How does a binder cover a patch of β-sheet where oily side chains lie among charged and polar ones? It has to shield the hydrocarbon from water while finding partners for any polar groups it buries. That is the problem for a nanobody (VHH) facing this SWIM-type domain-containing protein from Nitrososphaeria.

Target sequence: MSDNDSELDTLDHGTMEFMRWLVCKDTNSGNSLITVKDYFDNKYVILYDNSIMNNVIVSYRDGLPLCVTCNTDDCGHVGFAICLKQNYDRDDHFVI

Starting nanobody: EVQLVESGGGLVQAGGSLRLSCVASGIIDDDDLMAWYRQPPGNERDWVATIPEDKAYYADSVKGRFTVSRDNAKNTLYLQMNSLEPEDTATYYCWDDLYDIWGQGTLVTVSS

Predicted structure:
Amino acid sequence: MSDNDSELDTLDHGTMEFMRWLVCKDTNSGNSLITVKDYFDNKYVILYDNSIMNNVIVSYRDGLPLCVTCNTDDCGHVGFAICLKQNYDRDDHFVI
Amino acid sequence: EVQLVESGGGLVQAGGSLRLSCVASGIIDDDDLMAWYRQPPGNERDWVATIPEDKAYYADSVKGRFTVSRDNAKNTLYLQMNSLEPEDTATYYCWDDLYDIWGQGTLVTVSS
Repeated sequence: MSDNDSELDTLDHGTMEFMRWLVCKDTNSGNSLITVKDYFDNKYVILYDNSIMNNVIVSYRDGLPLCVTCNTDDCGHVGFAICLKQNYDRDDHFVI
Repeated sequence: EVQLVESGGGLVQAGGSLRLSCVASGIIDDDDLMAWYRQPPGNERDWVATIPEDKAYYADSVKGRFTVSRDNAKNTLYLQMNSLEPEDTATYYCWDDLYDIWGQGTLVTVSS
């Protein structure tokens, strides 16, 4: 289990929590530490972070995300928000 | 050009109340993300509250004591601060996400 070559061991916290959230959403089972409350396309996203028991707002700022709550662009919430936008952008390719 | 001007800070005893105002000197879109931050002496600037659309969000340290609100007709963001504690001593800043602009700040000092 402590295989250092694992790609999961090298993923940042935000990416890992996004993957966990996506599985929970698709299967209606399990838990993720970060959940999506509301997504306002190209503006901002409201997350809930169970590790701090509070809402988190991430602004996309023309694709330069800022975690408003943490006041930084270098936290797990930003990583989560980037993954979320990339995931929705892939879905848009199949909608037209 | 849009500018933000905070006011309402001052010296207050612990347990007291203050109401901060942030007036925009230009046209602000009703759906701009705006927030209050504060910078305690010798510390980094911390998020306090924001009100995207109609629902307010707060830092844990101020929940139940502070209320953020927005009056779009007056281009003004408010922060009602009740049950103030010495830990609330800080310079309070208003911020607008779309324009990435900050006010000059208003100092709040809470004495014990």

All structures and binding effects here come from computed models of the complex, not from measurements. Numbering is sequential along each chain and follows no antibody scheme.

At the start, the binder's CDR2 lays T50, P52 and Y57 across target Y44, I46, N55 and I57. Binder Y37, W47 and W95 cover the target loop around V68, while binder Y58, D60 and K63 hydrogen-bond to target N54. Salt bridges join binder D31 to target K43, and binder D97 and D100 to target R61. Each trial makes swaps in the incumbent, the best binder so far.

What does T50N/A59V do to the starting design? The modelled interaction gets weaker. Binder T50 rests against target I57, whereas asparagine only brushes I57 and V68, perhaps because its polar amide suits these branched hydrocarbons less well than threonine's methyl group. Further along CDR2, valine loses the faint contact that A59 has with target N54. Either swap could be responsible.

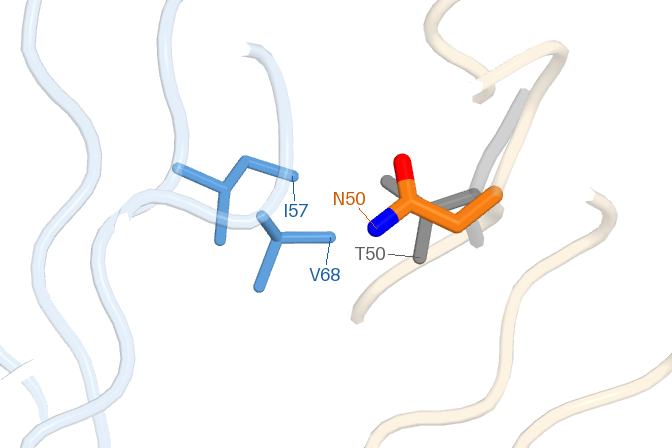
T50N beside target I57 and V68, with the old side chain gray, the new one orange and target residues blue. Throughout, dashed lines are the polar contacts of just the one model drawn; the discussion ignores those that don't recur across predictions.

How does T50Y/D97Q fare? It is expected to hurt badly. The swaps replace the small threonine against target I57 with a large ring and remove the charge of CDR3's D97, which hydrogen-bonds to target S59 and pairs with R61. The variant cannot be placed reliably on the target, so its new contacts are unknown.

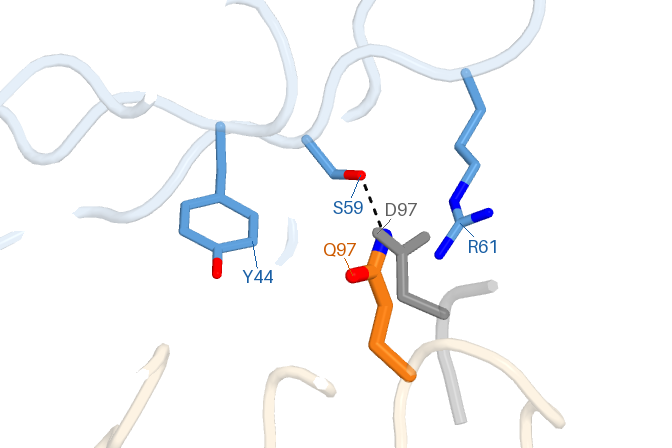
D97Q with target Y44, S59 and R61.

What follows from Y58K/A59L in CDR2? This is a poorer predicted binder. Neither new residue holds a steady contact, and target N54 loses its hydrogen bonds to the binder's position 58 backbone and to K63. Binder Y57 also leaves target I57, though D100 gains packing against target R61. Losing a backbone bond suggests that this stretch of the binder has moved.

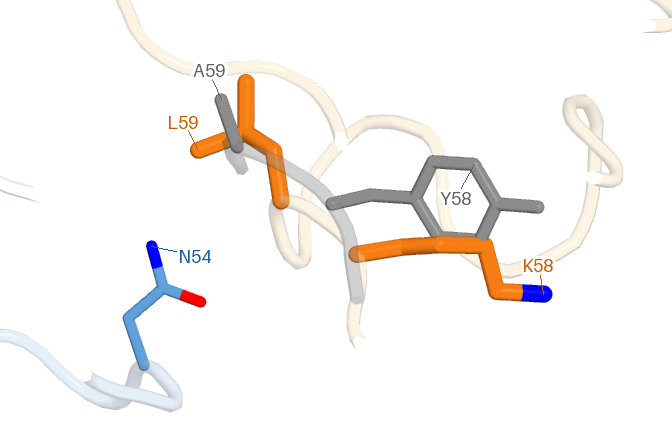
Y58K and A59L with target N54.

Does Y57L/D100Y change the picture? It is expected to reduce affinity. Leucine keeps the tyrosine's contacts with target I46, N55 and I57, and binder L33 now reaches I57 too. In CDR3, Y100 lies against target R61 but cannot reproduce the aspartate's salt bridge. The lost charge pair is a plausible cause, although the trial does not isolate it.

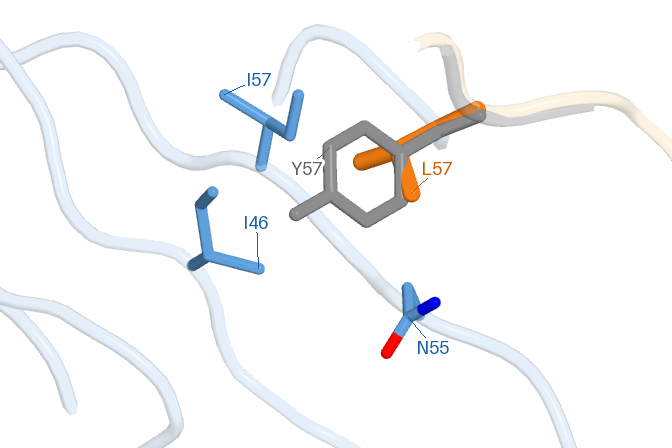
Y57L with target I46, N55 and I57.

What happens with Y58R/D100K? The pair is predicted to be deleterious. Binder K100 gives up the salt bridge to target R61, whose charge it now shares, and only grazes target D62 and L66. The backbone hydrogen bond from binder position 58 moves from target N54 to N55. Binder W47 trades target V68 for those asparagines, L33 picks up V68, and Y57 loses target N55 and I57.

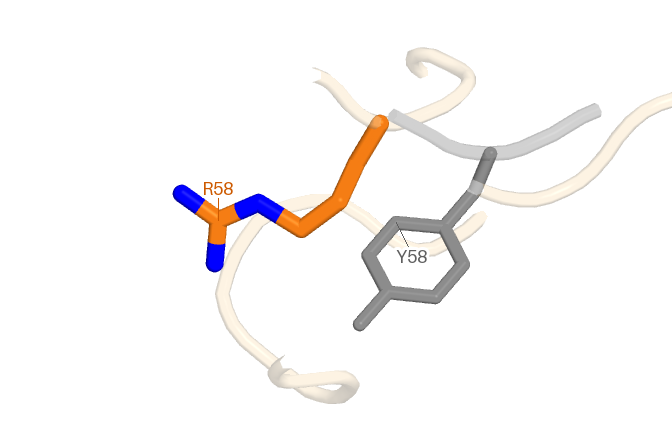
Y58R, with no target residue near enough to be drawn.

How does CDR2 respond to P52Y/Y57H? The modelled interaction gets much weaker. Binder Y52 keeps proline's contact with target Y44 and adds K43. H57 hydrogen-bonds to target D38 and touches F40 and I46, but no longer N55 or I57. The whole binder shifts, and its Y37, W47 and T50 lose their packing against target N71, V68 and I57, respectively. The new contacts apparently cannot repay that disruption.

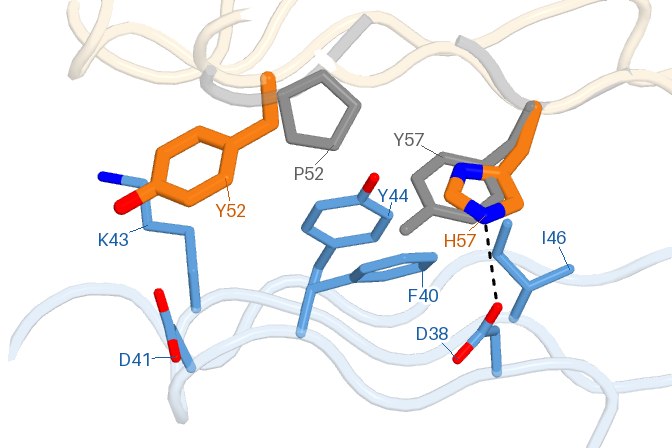
P52Y and Y57H with target D38, F40, D41, K43, Y44 and I46, the old binder superimposed on the new pose.

And Y57H/D97S? This combination is expected to hurt. The binder's histidine retains target I46 and I57 but loses N55. Serine, short and uncharged, only skims target S59 and R61, where D97 makes a hydrogen bond and a salt bridge. Both the reduced packing and the missing polar bonds may contribute.

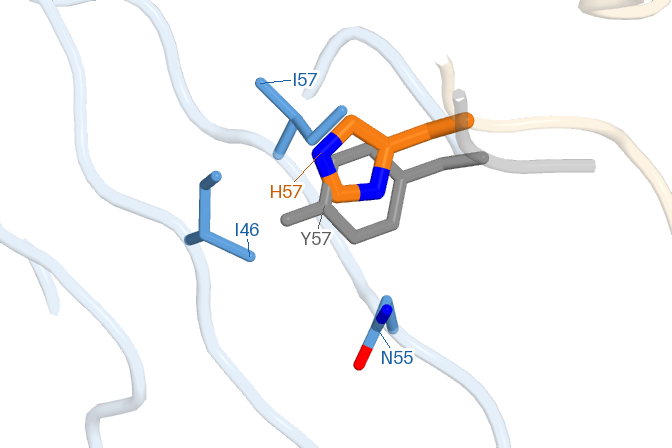
Y57H with target I46, N55 and I57.

What do the phenylalanines of L33F/T50F bring? They are predicted to be about neutral, and the incumbent stays. In CDR1, F33 turns leucine's glancing contacts into packing against target K43 and Y44, while F50 extends from target I57 to Y44 and V68. Other contacts are traded: binder E53 replaces D31 as the partner of target K43, W47 exchanges target V68 for N55, and Y57 exchanges target N55 for Y44. Gains and losses seem to cancel, but position 50 can evidently hold a ring in this setting.

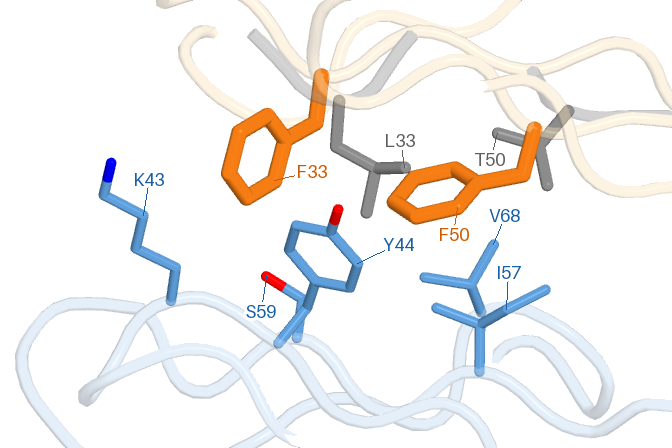
L33F and T50F with target K43, Y44, I57, S59 and V68.

Where does Y57H/D97G lead? It gives a far poorer predicted binder. H57 retains only target I46, G97 has no side chain to bond with target S59 or R61, and binder Y58 and K63 lose their hydrogen bonds to target N54. This variant differs from Y57H/D97S only at position 97, so glycine looks more costly than serine here, possibly because it loosens CDR3.

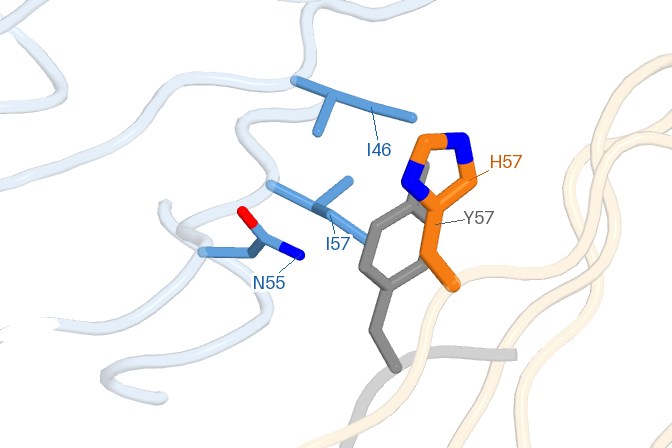
Y57H beside target I46, N55 and I57.

What is the effect of A35V/W95D? It is expected to reduce affinity. Valine in CDR1, like the alanine before it, hardly reaches target V68. In CDR3, D95 gains a salt bridge to target R61 but gives up tryptophan's broad cover over L66 and V68. The hydrogen bonds from binder Y37 to the target V68 backbone and from binder Y58 to target N54 also go. An extra charge pair seems a poor substitute for that hydrophobic packing.

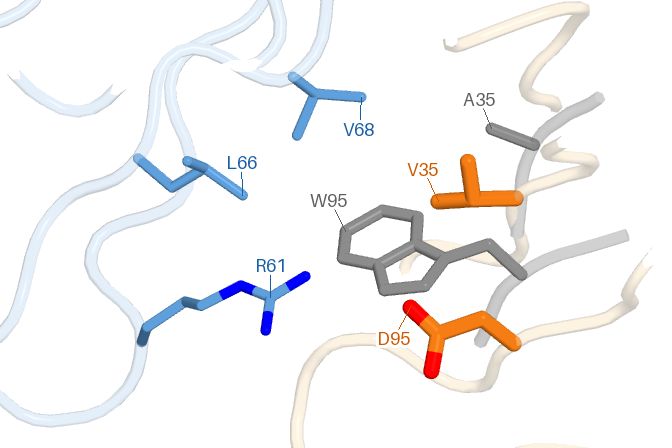
A35V and W95D with target R61, L66 and V68.

How does P52F/Y57H compare with the incumbent? It is predicted to be strongly deleterious. Binder F52 touches target F40 as well as Y44, but H57 holds only I46. The binder shifts, bringing its K55 against target F40 while breaking the links from D31, W47 and Y58 to target K43, V68 and N54, respectively. Y57H comes with such a shift only when paired with an aromatic residue at 52, which suggests that bulk there displaces the binder.

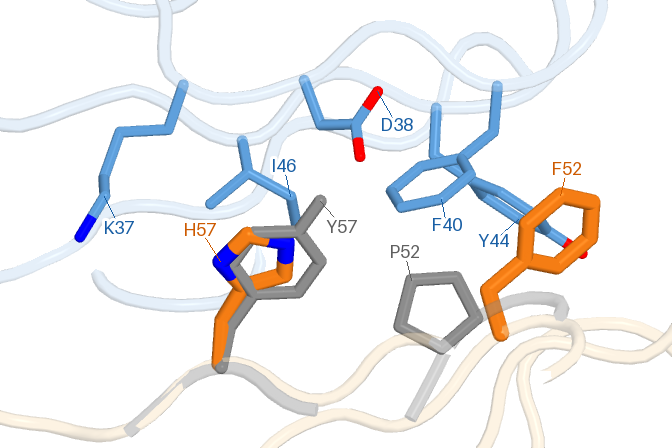
P52F and Y57H with target K37, D38, F40, Y44 and I46, the old binder superimposed on the new pose.

What comes of T50M/Y57A? It is expected to hurt severely. Alanine removes the binder ring that spans target I46, N55 and I57, and methionine puts a longer chain where threonine meets I57. That may spoil the fit over the isoleucines, but no dependable arrangement of the complex emerges to confirm it.

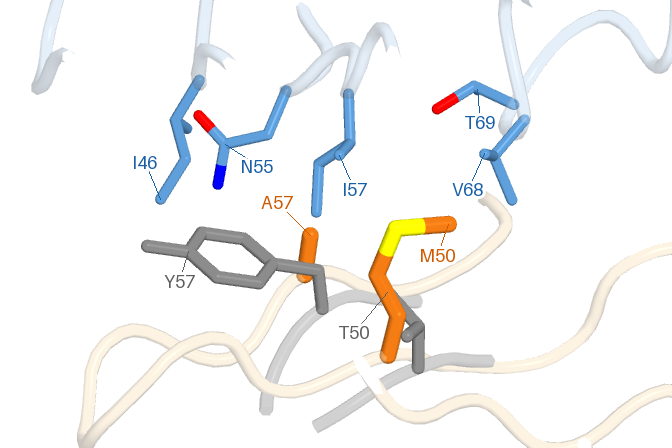
T50M and Y57A with target I46, N55, I57, V68 and T69.

What about L33D/Y58W? The result is a much poorer predicted binder, and its position on the target is uncertain. Binder L33 lightly touches target Y44, I57, S59 and V68, a largely nonpolar setting where a carboxylate could be costly to bury. Tryptophan might also disturb the backbone bond from binder position 58 to target N54. Both explanations remain conjecture.

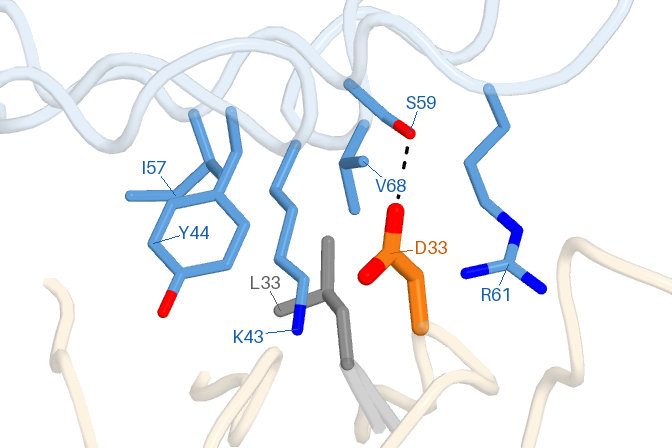
L33D with target K43, Y44, I57, S59, R61 and V68.

How does the design take E53D/A56P in CDR2? The modelled interaction is essentially unchanged, and the swaps are not kept. Where binder E53 only grazes target F40 and Y44, D53 sits against F40 and makes a backbone hydrogen bond with Y44. Binder K55 gains a salt bridge to target D38, and position 56 has no lasting contact before or after. The contacts do not explain why these gains bring no benefit.

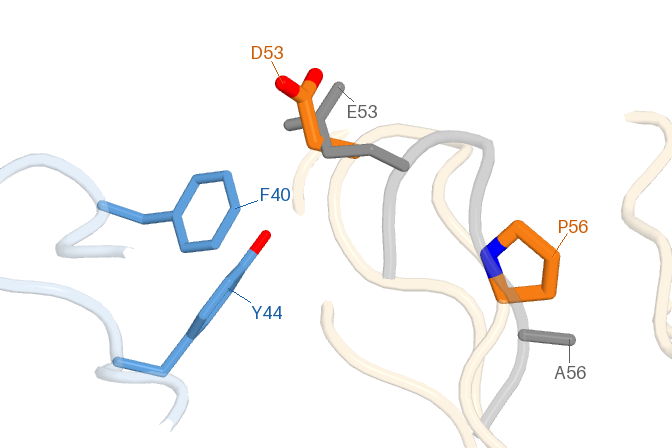
E53D and A56P with target F40 and Y44.

What does E53R/Y57F do? It is expected to enhance affinity, and the variant becomes the incumbent. Binder R53 replaces glutamate's faint contacts by lying against target F40 and hydrogen-bonding to Y44, and binder D31 also settles against F40. Arginine's long chain and flat, cationic tip generally suit aromatic rings. F57 keeps target I46, N55 and I57, suggesting that tyrosine's hydroxyl is dispensable. The visible gains center on position 53, but either swap may contribute.

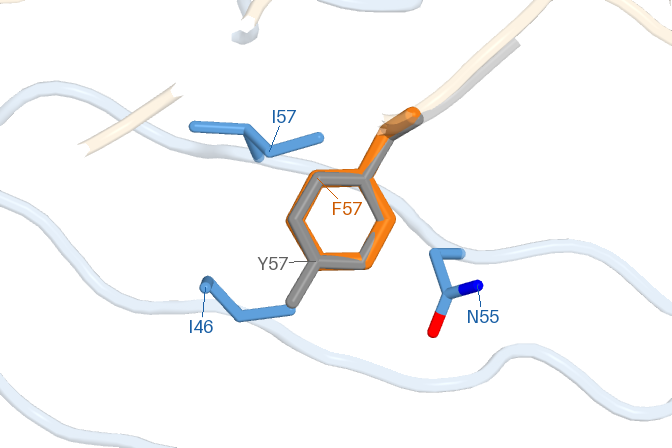
Y57F with target I46, N55 and I57.

With R53 and F57 in place, how does P52V/A56T fare? It is predicted to be beneficial, and both swaps join the incumbent. Binder V52 touches target Y44 as proline does, and T56, like alanine, has no stable target contact. The differences lie elsewhere: binder L33, W47 and R53 gain packing against target V68, I57 and Y44, respectively, while binder R45 loses its backbone hydrogen bond to target N71. A compact residue without proline's backbone constraint may let CDR2 settle more closely, though T56 could also act indirectly.

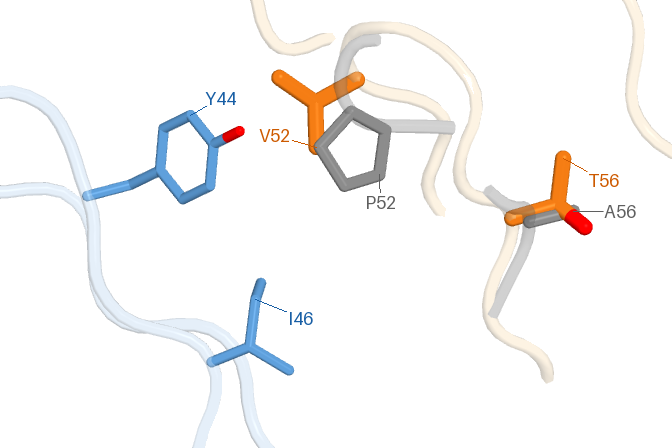
P52V and A56T with target Y44 and I46.

What happens when T50H/F57L is added? The modelled interaction gets far weaker, and the incumbent stands. Histidine brings a polar ring to the spot where binder T50 meets target I57, while leucine removes the flat aromatic face over target I46, N55 and I57. No trustworthy binding geometry results. Leucine preserves those contacts in Y57L/D100Y, which casts some suspicion on histidine, although the backgrounds differ.

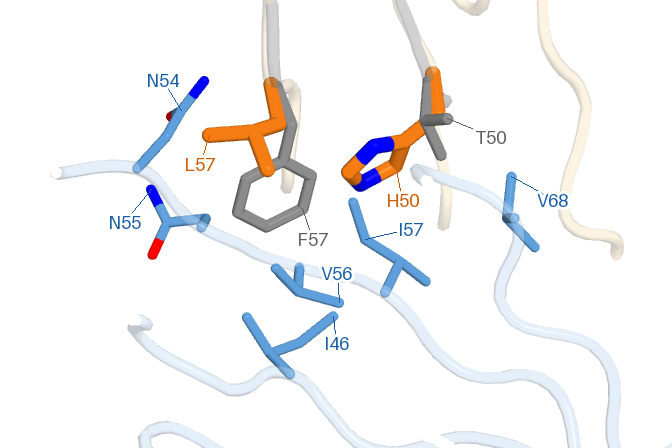
T50H and F57L with target I46, N54, N55, V56, I57 and V68, the variant superimposed on the earlier design's pose.

The best design overall carries P52V/E53R/A56T/Y57F. It is a far better predicted binder than the start, and its interface is modelled with confidence.

Final nanobody: EVQLVESGGGLVQAGGSLRLSCVASGIIDDDDLMAWYRQPPGNERDWVATIVRDKTFYADSVKGRFTVSRDNAKNTLYLQMNSLEPEDTATYYCWDDLYDIWGQGTLVTVSS

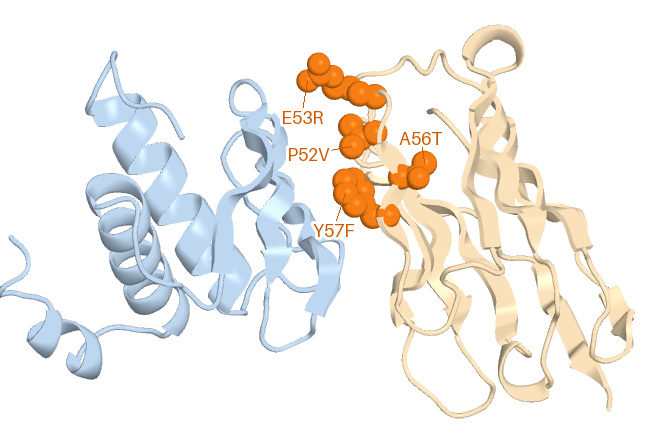
The whole final complex, with the target pale blue, the binder pale orange and the side chains that differ from the start as orange spheres.

The predictions favor a binder that covers this target's hydrophobic residues while preserving the polar bonds around them. In CDR2, that means phenylalanine at 57 over target I46, N55 and I57, a compact valine at 52 against target Y44, and arginine at 53 along target F40 and Y44. These gains arrive in pairs, one including T56, so individual shares are unknown. Binder position 50 does well with threonine against target I57, and tolerates phenylalanine alongside L33F.

Elsewhere, the models favor keeping the binder's nonpolar L33 and aromatic Y37, W47 and W95 around target V68, its acidic D97 and D100 facing target S59 and R61, and its Y58 backbone and K63 bonded to target N54. They disfavor, always on the evidence of paired swaps, aromatic residues at 52, histidine or aliphatic residues at 57, and asparagine, histidine, tyrosine or methionine at 50. The same goes for aspartate at 33 or 95, replacements of Y58 or A59, and loss of D97 or D100. A new contact appears to be worth little if making it pulls the binder away from the rest of the interface.